# Reshaping a nanobody against a NifU family protein

The target is a NifU family protein from Trebonia, and the sequence used here may represent just one domain of it.

Target sequence: MQDIASMLAADGYNLAVEELGHRVALTVSPGPEACEDCLVPKDVFRGIAAHQLGIEGDLIDITYPADLPGYQGSTH

The site combines helices and loops. The helices present the nonpolar I4, M7, V44 and I48 alongside D3, A10, D11, H51 and Q52, while the loops contribute E33, C35 and the stretch from D37 to P41. The binder is a nanobody of 119 residues.

Starting sequence: QVKLQESGGGLVQPGESLTLSCAVSVRISDSQLTGWYRQAPGKQREMVASIFKRGGTLYLDSVKGRFTVSRDNTKNTVKLQMNSLKPEDTAIYYCNAILISGGDSAEYWGQGTQVTVSS

The two are predicted to dock like this:
């Protein structure tokens, strides 16, 4: 997961990882220099994360900036 | 229409190198993601190497240190340098891009190029 965190940091995003038994929760939050157009669709990110973690994508809960309270950008 | 065209595949012996190239018909500097996937017979397609919009890269663990992905925004090409090739690297390699088109992200794929490393 560090490789994914480093990639997101280059785009101006923070990654938080929480292991909840057999599930993983990933939260992507914007930093001060977040690139709104850099962030891939959630489904694409899920596939990348599932492959890197070696688990089913259905076991991964993803929170994107559009899911966060107060977000004003475009949602997909 | 967005088109991705791979080249550079072939048959090599273990320990040899290949460079794959992908020509993209639109400006790749605007892409959210570009890179390479591979699929061996009877296996699921897997990400090999990707470059994100600001240049961050991600690699499959088994290819780290052997493969290098790079992007030439002037030539609209993405390259995969594959060194120290092993028989388990045998697969069809696909160029992949995620581009914003009409306000929405869309995923595009090339037709694939065969890489065969003799056993």
């Amino acid at each position: 997961m560090q490789d994914i965190a480093s990639m997101l940091a280059a785009d101006g995003y923070n990654l938080a990882v929480e292991e909840l038994g057999h599930r993983v929760a990933l939260t992507v939050s914007p930093g001060p220099e977040a690139c709104e157009d850099c962030l891939v669709p959630k489904d694409v990110f899920r596939g990348i994360a599932a492959h890197q973690l070696g688990i089913e994508g259905d076991l991964i809960d993803i929170t994107y900036p559009a899911d966060l309270p107060g977000y004003q950008g475009s949602t997909h | 229409q967005v088109k991705l065209q791979e080249s550079g595949g072939g048959l090599v012996q273990p320990g040899e190198s290949l460079t794959l190239s992908c020509a993209v018909s639109v400006r790749i500097s605007d892409s959210q993601l570009t890179g390479w996937y591979r699929q061996a017979p009877g296996k699921q397609r897997e990400m090999v190497a990707s470059i994100f919009k600001r240049g961050g890269t991600l690699y499959l663990d088994s290819v780290k240190g052997r493969f290098t992905v790079s992007r030439d925004n002037t030539k609209n090409t993405v390259k995969l340098q594959m060194n120290s090739l092993k028989p388990e690297d045998t697969a069809i390699y696909y160029c992949n891009a995620i581009l914003i088109s009409g306000g929405d992200s869309a995923e595009y794929w090339g037709q694939g190029t065969q890489v065969t490393v003799s056993s």

All structures and outcomes below come from computer prediction, and none has been tested experimentally. Residues are numbered sequentially along each chain, without an antibody numbering scheme. Every replacement is in the binder, and each design is built from and compared with the reference, meaning the best design so far.

## Design 1: L33M/I100T

L33M/I100T is expected to improve binding. In CDR1, L33 rests against target V40, whereas the longer, flexible methionine reaches both V40 and V44. In CDR3, T100 gives up the contact that isoleucine makes with target D37. Elsewhere, binder E46 gains a hydrogen bond to target H51 and binder R54 a backbone hydrogen bond to target D11, although binder F52 loses target I48. Wider nonpolar coverage plausibly helps, but neither replacement is tested alone. This design becomes the reference.

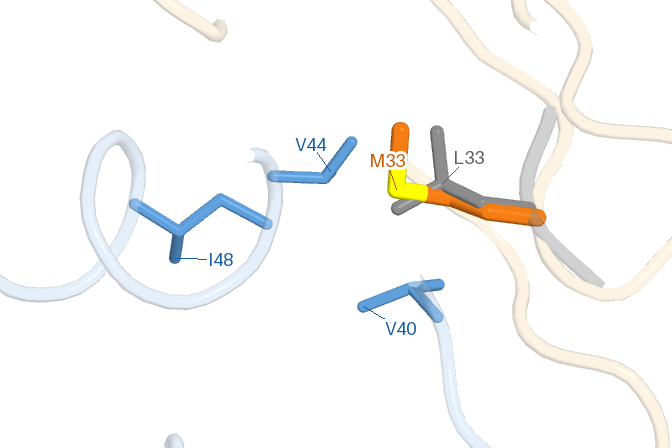
L33M is shown with target V40, V44 and I48, with the old side chain in gray, the new one in orange and target residues in blue. The close-ups each come from a single predicted structure, whose polar contacts are dashed; the discussion ignores those that don't recur across predictions.

## Design 2: Q32Y/R54I/L58M

The binder carrying Q32Y/R54I/L58M is predicted to fall far short of the reference. No reliable binding pose emerges, so only the old contacts can guide us. Q32 hydrogen-bonds to the backbone of target D37 and L39. In CDR2, R54 lies against target A10, D11 and C35 and hydrogen-bonds to the backbone of E33, while L58 covers target D3 and I4. Isoleucine cannot reproduce arginine's reach or side-chain hydrogen bonding, which is one possible cause.

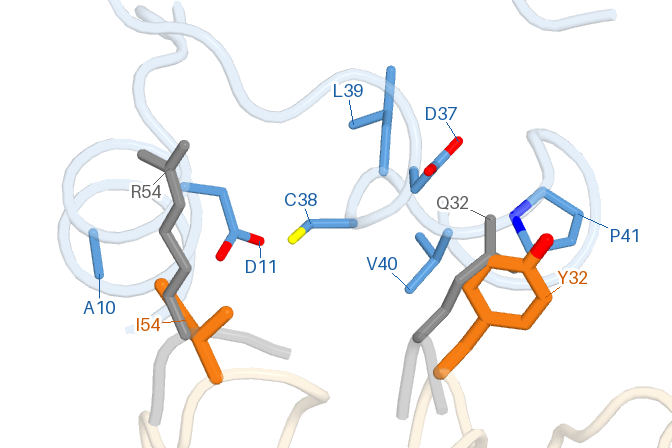
Q32Y and R54I are shown with target A10, D11 and D37 through P41.

## Design 3: L58H/S105W

For L58H/S105W, the prediction is reduced binding. H58 only grazes target D3 and I4, where leucine sits firmly. In CDR3, W105 keeps serine's contact with target P41 and adds V44, but binder Q32 and R54 each lose a hydrogen bond. Histidine may suit the surface around target I4 poorly, or the bulky tryptophan may shift the binder. The reference stands.

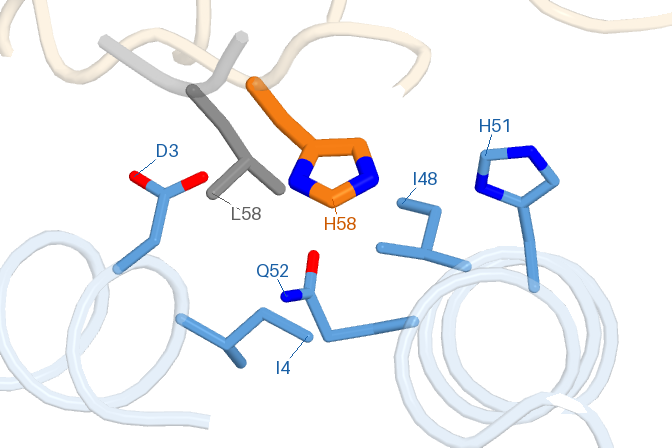
L58H is shown with target D3, I4, I48, H51 and Q52.

## Design 4: K53H/G56N/L58V

The K53H/G56N/L58V variant is judged a severely impaired binder, with no dependable pose in the prediction. In the reference, K53 forms a salt bridge with target D37 and touches C38, while G56 lies at the edge of target A10. Histidine is shorter than lysine and mostly uncharged, asparagine restricts the backbone more than glycine, and valine may not reach target I4. Any of these could contribute.

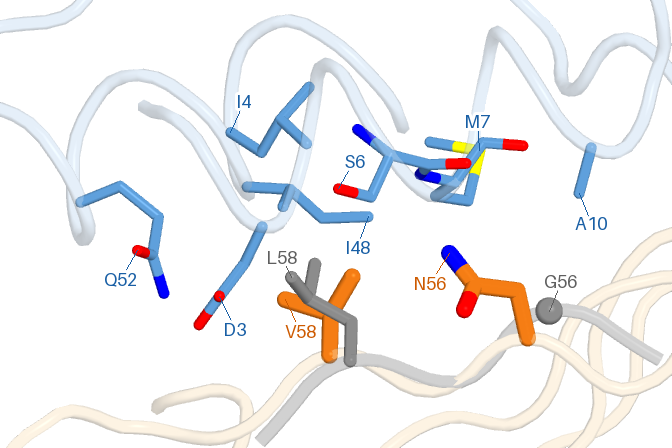
L58V and G56N are shown with target residues including D3, I4, M7 and A10.

## Design 5: F52L/R54Y/L58A

The replacements F52L/R54Y/L58A are made, and the computed outcome is a steep decline, without a credible complex. In CDR2, the ring of F52 spans target M7 and V40, linking a helix to a loop. Leucine there and alanine at 58 both offer less nonpolar surface, while tyrosine at 54 removes a positive charge beside target D11. The combined losses probably leave CDR2 poorly anchored.

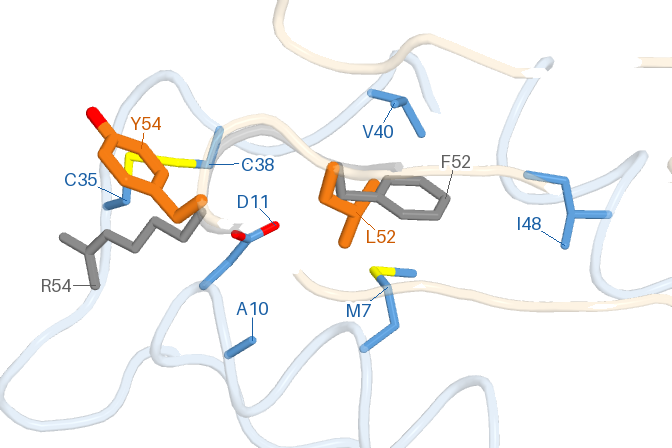
R54Y and F52L, laid onto the earlier design's pose, are shown with target residues including M7, D11, C35 and V40.

## Design 6: Q32N/S105P

Q32N/S105P is expected to leave binding about as it is. The shorter asparagine no longer touches target V40, but its amide preserves the hydrogen bonds to the backbone of D37 and L39. Proline meets target P41 just as serine does, suggesting that the hydroxyl is dispensable. Neither replacement is carried forward from this design.

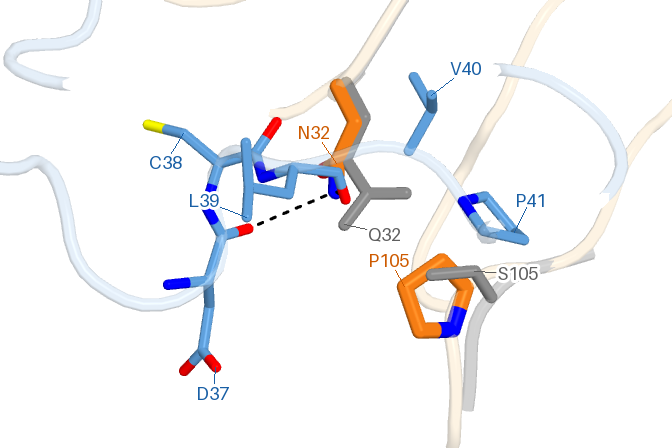
Q32N and S105P are shown with target D37 through P41.

## Design 7: M33R/K53R

With M33R/K53R, the binder is predicted to underperform the reference. R33 merely skims target V40 and V44, against which methionine fits closely. R53 keeps target C38 but trades the salt bridge with D37 for a hydrogen bond to its backbone, and binder E46 loses target H51. Placing a charge against the valines is the likelier liability, though the replacements are not separated.

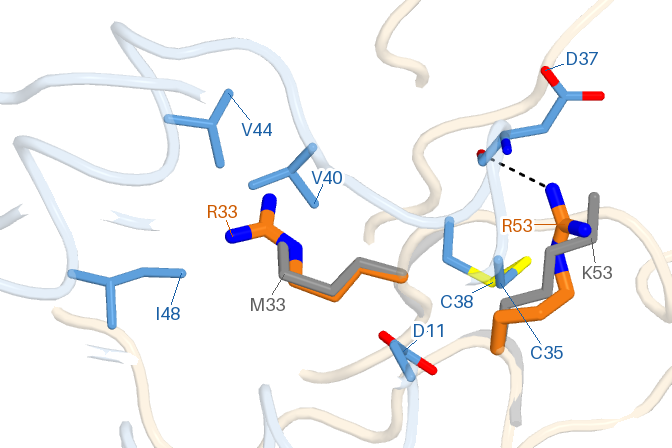
K53R and M33R are shown with target residues including D37, C38, V40 and V44.

## Design 8: F52L/K53S/I98F

For F52L/K53S/I98F, the prediction is sharply reduced binding, and the complex cannot be placed with confidence. In the reference, I98 of CDR3 fits against target V40, P41 and V44, where a rigid aromatic ring may be too large. The design also shrinks F52 beside target M7 and removes the salt bridge from K53 to target D37, so the cause is ambiguous.

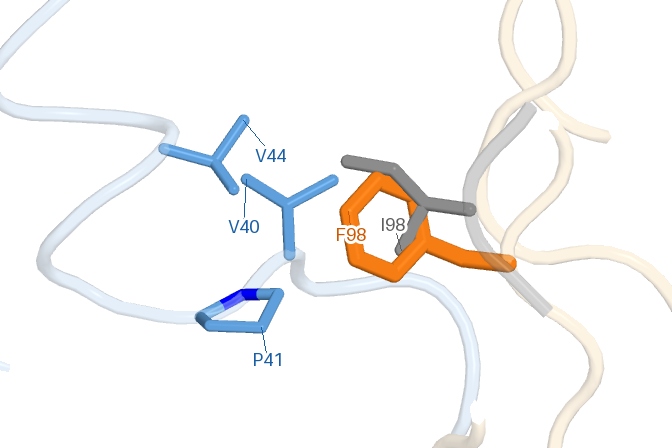
I98F is shown with target V40, P41 and V44.

## Design 9: R54N/L58T/I98F

The R54N/L58T/I98F variant is modelled as a much poorer binder, again lacking a trustworthy pose. Asparagine can form hydrogen bonds but is probably too short to reach the backbone of target E33 as arginine does. Threonine brings a smaller, more polar group to target I4, and F98 may again crowd target V40 and V44.

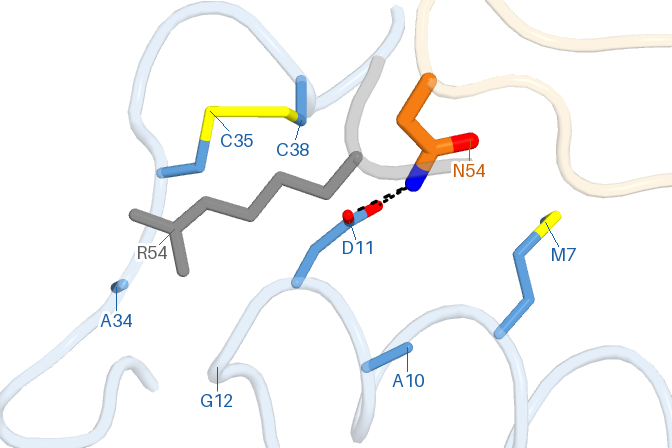
R54N is shown with target residues including A10, D11, A34 and C35.

## Design 10: G56K/I98L/S105T

The replacements G56K/I98L/S105T are made, and the computed outcome is essentially no change. K56 extends along target S6, M7 and A10, which shows that glycine is not obligatory. L98 holds target V40 and V44 but releases P41, which T105 still touches. Binder Q32 loses its hydrogen bond to target L39, and the hydrogen bonding of binder R54 shifts from target D11 to A10. Gains and losses appear to cancel, and the reference is retained.

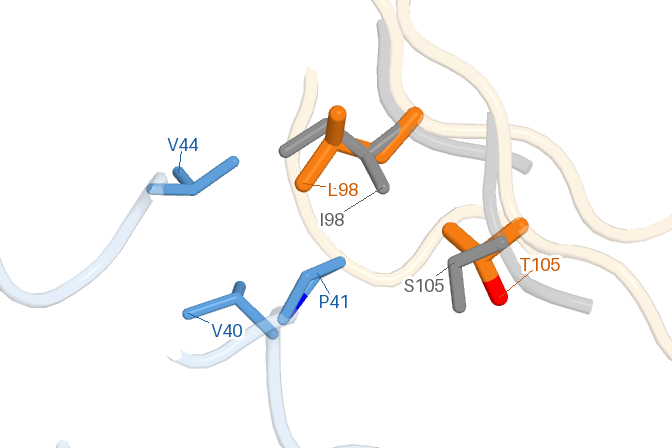
I98L and S105T are shown with target V40, P41 and V44.

## Design 11: K53N/R54Y/I98F

K53N/R54Y/I98F is expected to weaken binding greatly, and it yields no convincing pose. The design removes neighboring positive charges from a part of CDR2 that faces target D11, E33 and D37. That loss is a reasonable suspect, but so is F98 against target V40 and V44, since every design containing it fares this badly.

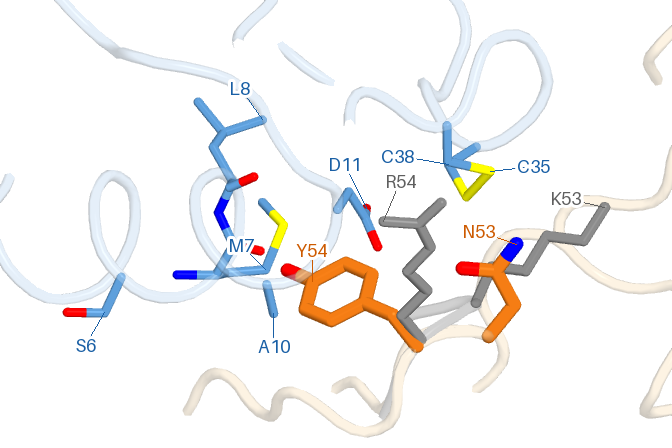
R54Y and K53N, laid onto the earlier design's pose, are shown with target residues including A10, D11, C35 and C38.

## Design 12: G56L/L58V

The binder carrying G56L/L58V is predicted to rank far below the reference, with its placement unresolved. Valine stays nonpolar but may be too short to replace leucine against target D3 and I4. Size alone is unlikely to explain any harm from L56, because lysine is accommodated beside target A10 in design 10. Its branched shape could matter.

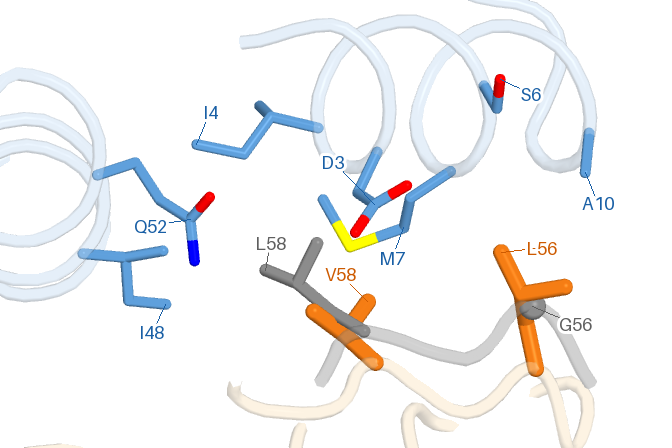
L58V and G56L are shown with target residues including D3, I4, M7 and A10.

## Design 13: Q32R/K53Q

For Q32R/K53Q, the prediction is little effect on binding. R32 maintains the hydrogen bonds to the backbone of target D37 and L39. Q53 stays against target C38 but forms no salt bridge, and binder S105 loses target P41. The salt bridge thus seems dispensable, although the new charge at 32 may compensate for it. The reference is unchanged.

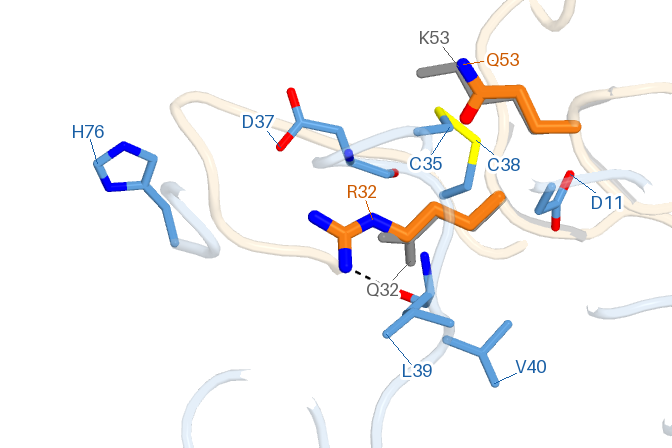
Q32R and K53Q are shown with target residues including C35, D37, C38 and L39.

## Design 14: M33I/G56L

The M33I/G56L variant is predicted to be a greatly impaired binder, and no reliable complex is obtained. Isoleucine branches close to the backbone and may not reach across target V40 and V44 as methionine does. However, L56 beside target A10 also appears in design 12 and could account for the decline by itself.

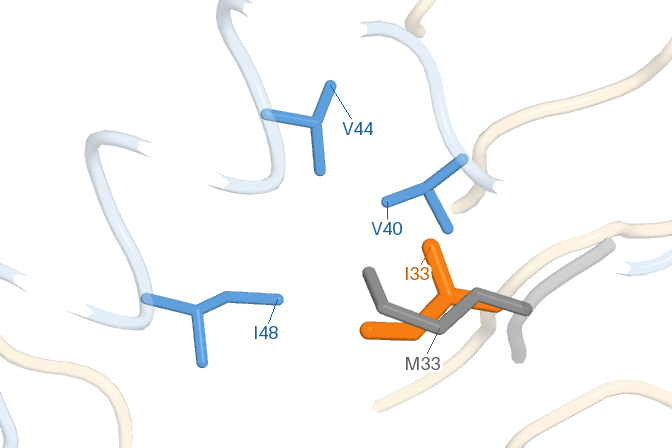
M33I is shown with target V40, V44 and I48.

## Design 15: K53Y/G56M/T57K

The replacements K53Y/G56M/T57K are made, and the computed outcome is a large decline, leaving the pose uncertain. Tyrosine substitutes a rigid ring for the flexible chain beside target D37 and C38. G56 and T57 only brush target A10 and M7, respectively, so lost contacts explain little there. Enlarging these residues together may distort CDR2.

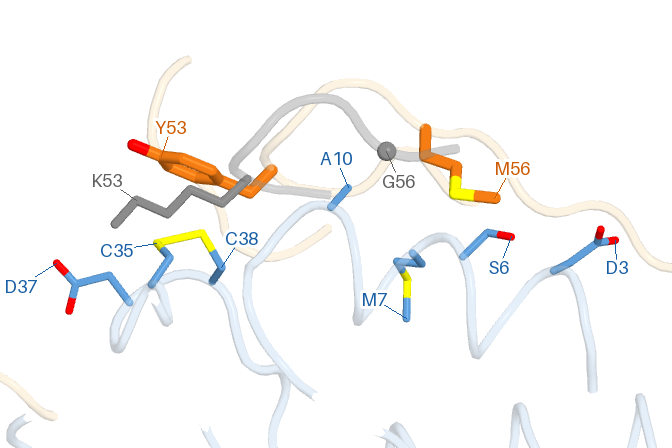
K53Y and G56M are shown with target residues including M7, A10, D37 and C38.

## Design 16: F52V/G56D/S105T

F52V/G56D/S105T is expected to weaken binding severely, with no dependable pose. Valine probably cannot span target M7 and V40 as phenylalanine does, and aspartate adds negative charge near a helix bearing target D3 and D11. T105, which is tolerated against target P41 in design 10, is the least likely cause.

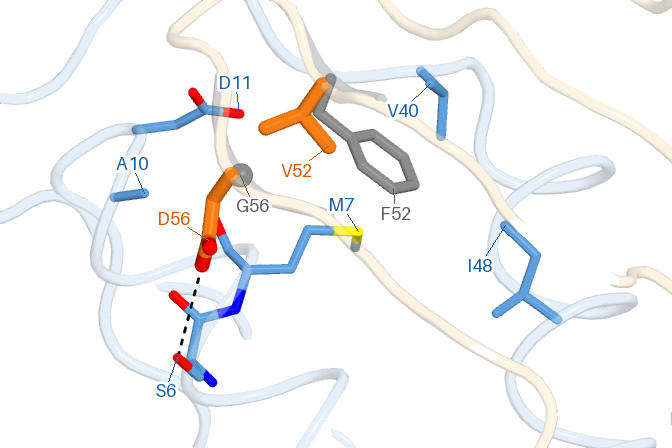
F52V and G56D are shown with target residues including M7, A10, D11 and V40.

## Design 17: Q32N/K53R/D104V

With Q32N/K53R/D104V, the binder is predicted to outperform the reference. N32 hydrogen-bonds to the backbone of target C38 as well as D37 and L39. R53 lies against C38 without the salt bridge. In CDR3, D104 has no steady partner, and V104 only grazes target H76. Elsewhere, binder M33 shifts from target V44 to I48, binder L60 gains target H51, and binder T100 gains target D37.

Q32N and K53R each appear earlier in designs that bring no gain. Removing a negative charge at 104 may help against this acidic target, but no design isolates that effect. All three replacements pass into the new reference.

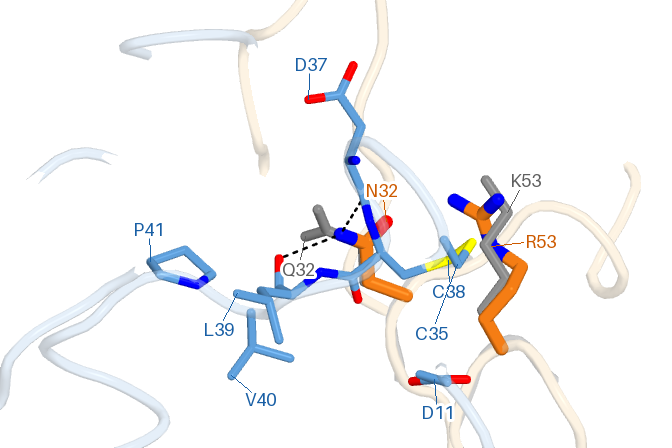
Q32N and K53R are shown with target D11, C35 and D37 through P41.

## Design 18: I98V/S105P

For I98V/S105P, the prediction is roughly unchanged binding. The smaller V98 keeps target V40 and V44 but loses P41, which P105 still contacts. Binder M33 returns from target I48 to V44 and binder E107 also meets V44, while binder F52 loses target V40. These small rearrangements seem to balance, and neither replacement is kept.

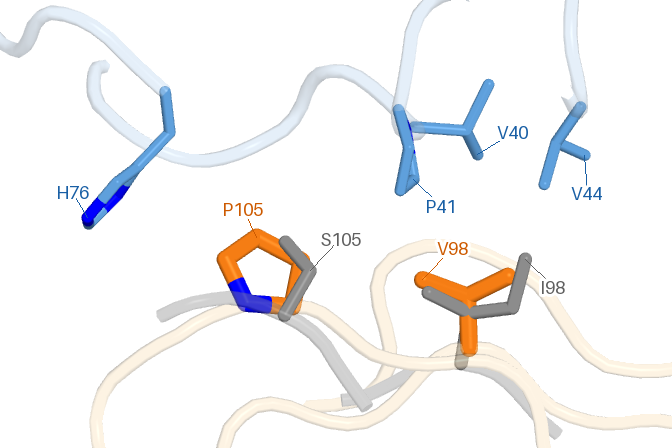
I98V and S105P are shown with target V40, P41, V44 and H76.

## What the target asks of a binder

The best design overall is design 17, which carries Q32N/L33M/K53R/I100T/D104V. It is predicted to bind far better than the starting nanobody, with moderate confidence in the modelled interface.

Final sequence: QVKLQESGGGLVQPGESLTLSCAVSVRISDSNMTGWYRQAPGKQREMVASIFRRGGTLYLDSVKGRFTVSRDNTKNTVKLQMNSLKPEDTAIYYCNAILTSGGVSAEYWGQGTQVTVSS

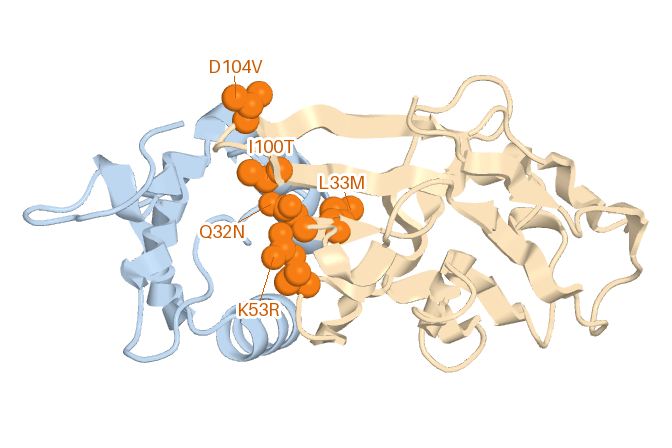
The final complex is shown with the target in pale blue, the binder in pale orange and the side chains that differ from the start as orange spheres.

The predictions favor nonpolar side chains of suitable shape over target I4, M7, V40, V44 and I48. These are methionine at binder position 33, phenylalanine at 52, leucine at 58 and an aliphatic residue at 98, where isoleucine, leucine and valine all serve.

Around the target loop from E33 to L39, they favor hydrogen bonds to the backbone. Asparagine, glutamine or arginine supplies these at binder position 32, as does arginine at 54. Position 53 accepts a long, flexible, polar side chain against target C38, and position 105 accepts serine, threonine or proline against target P41. Framework contacts, from binder E46 and L60 to target H51 and from binder K64 to target D3, complete the interface but are never varied.

The predictions argue against replacing binder F52, R54 or L58, placing arginine at 33 or phenylalanine at 98, and substituting G56 with any tested residue except lysine. Because every design combines replacements, these preferences are inferences from recurring patterns.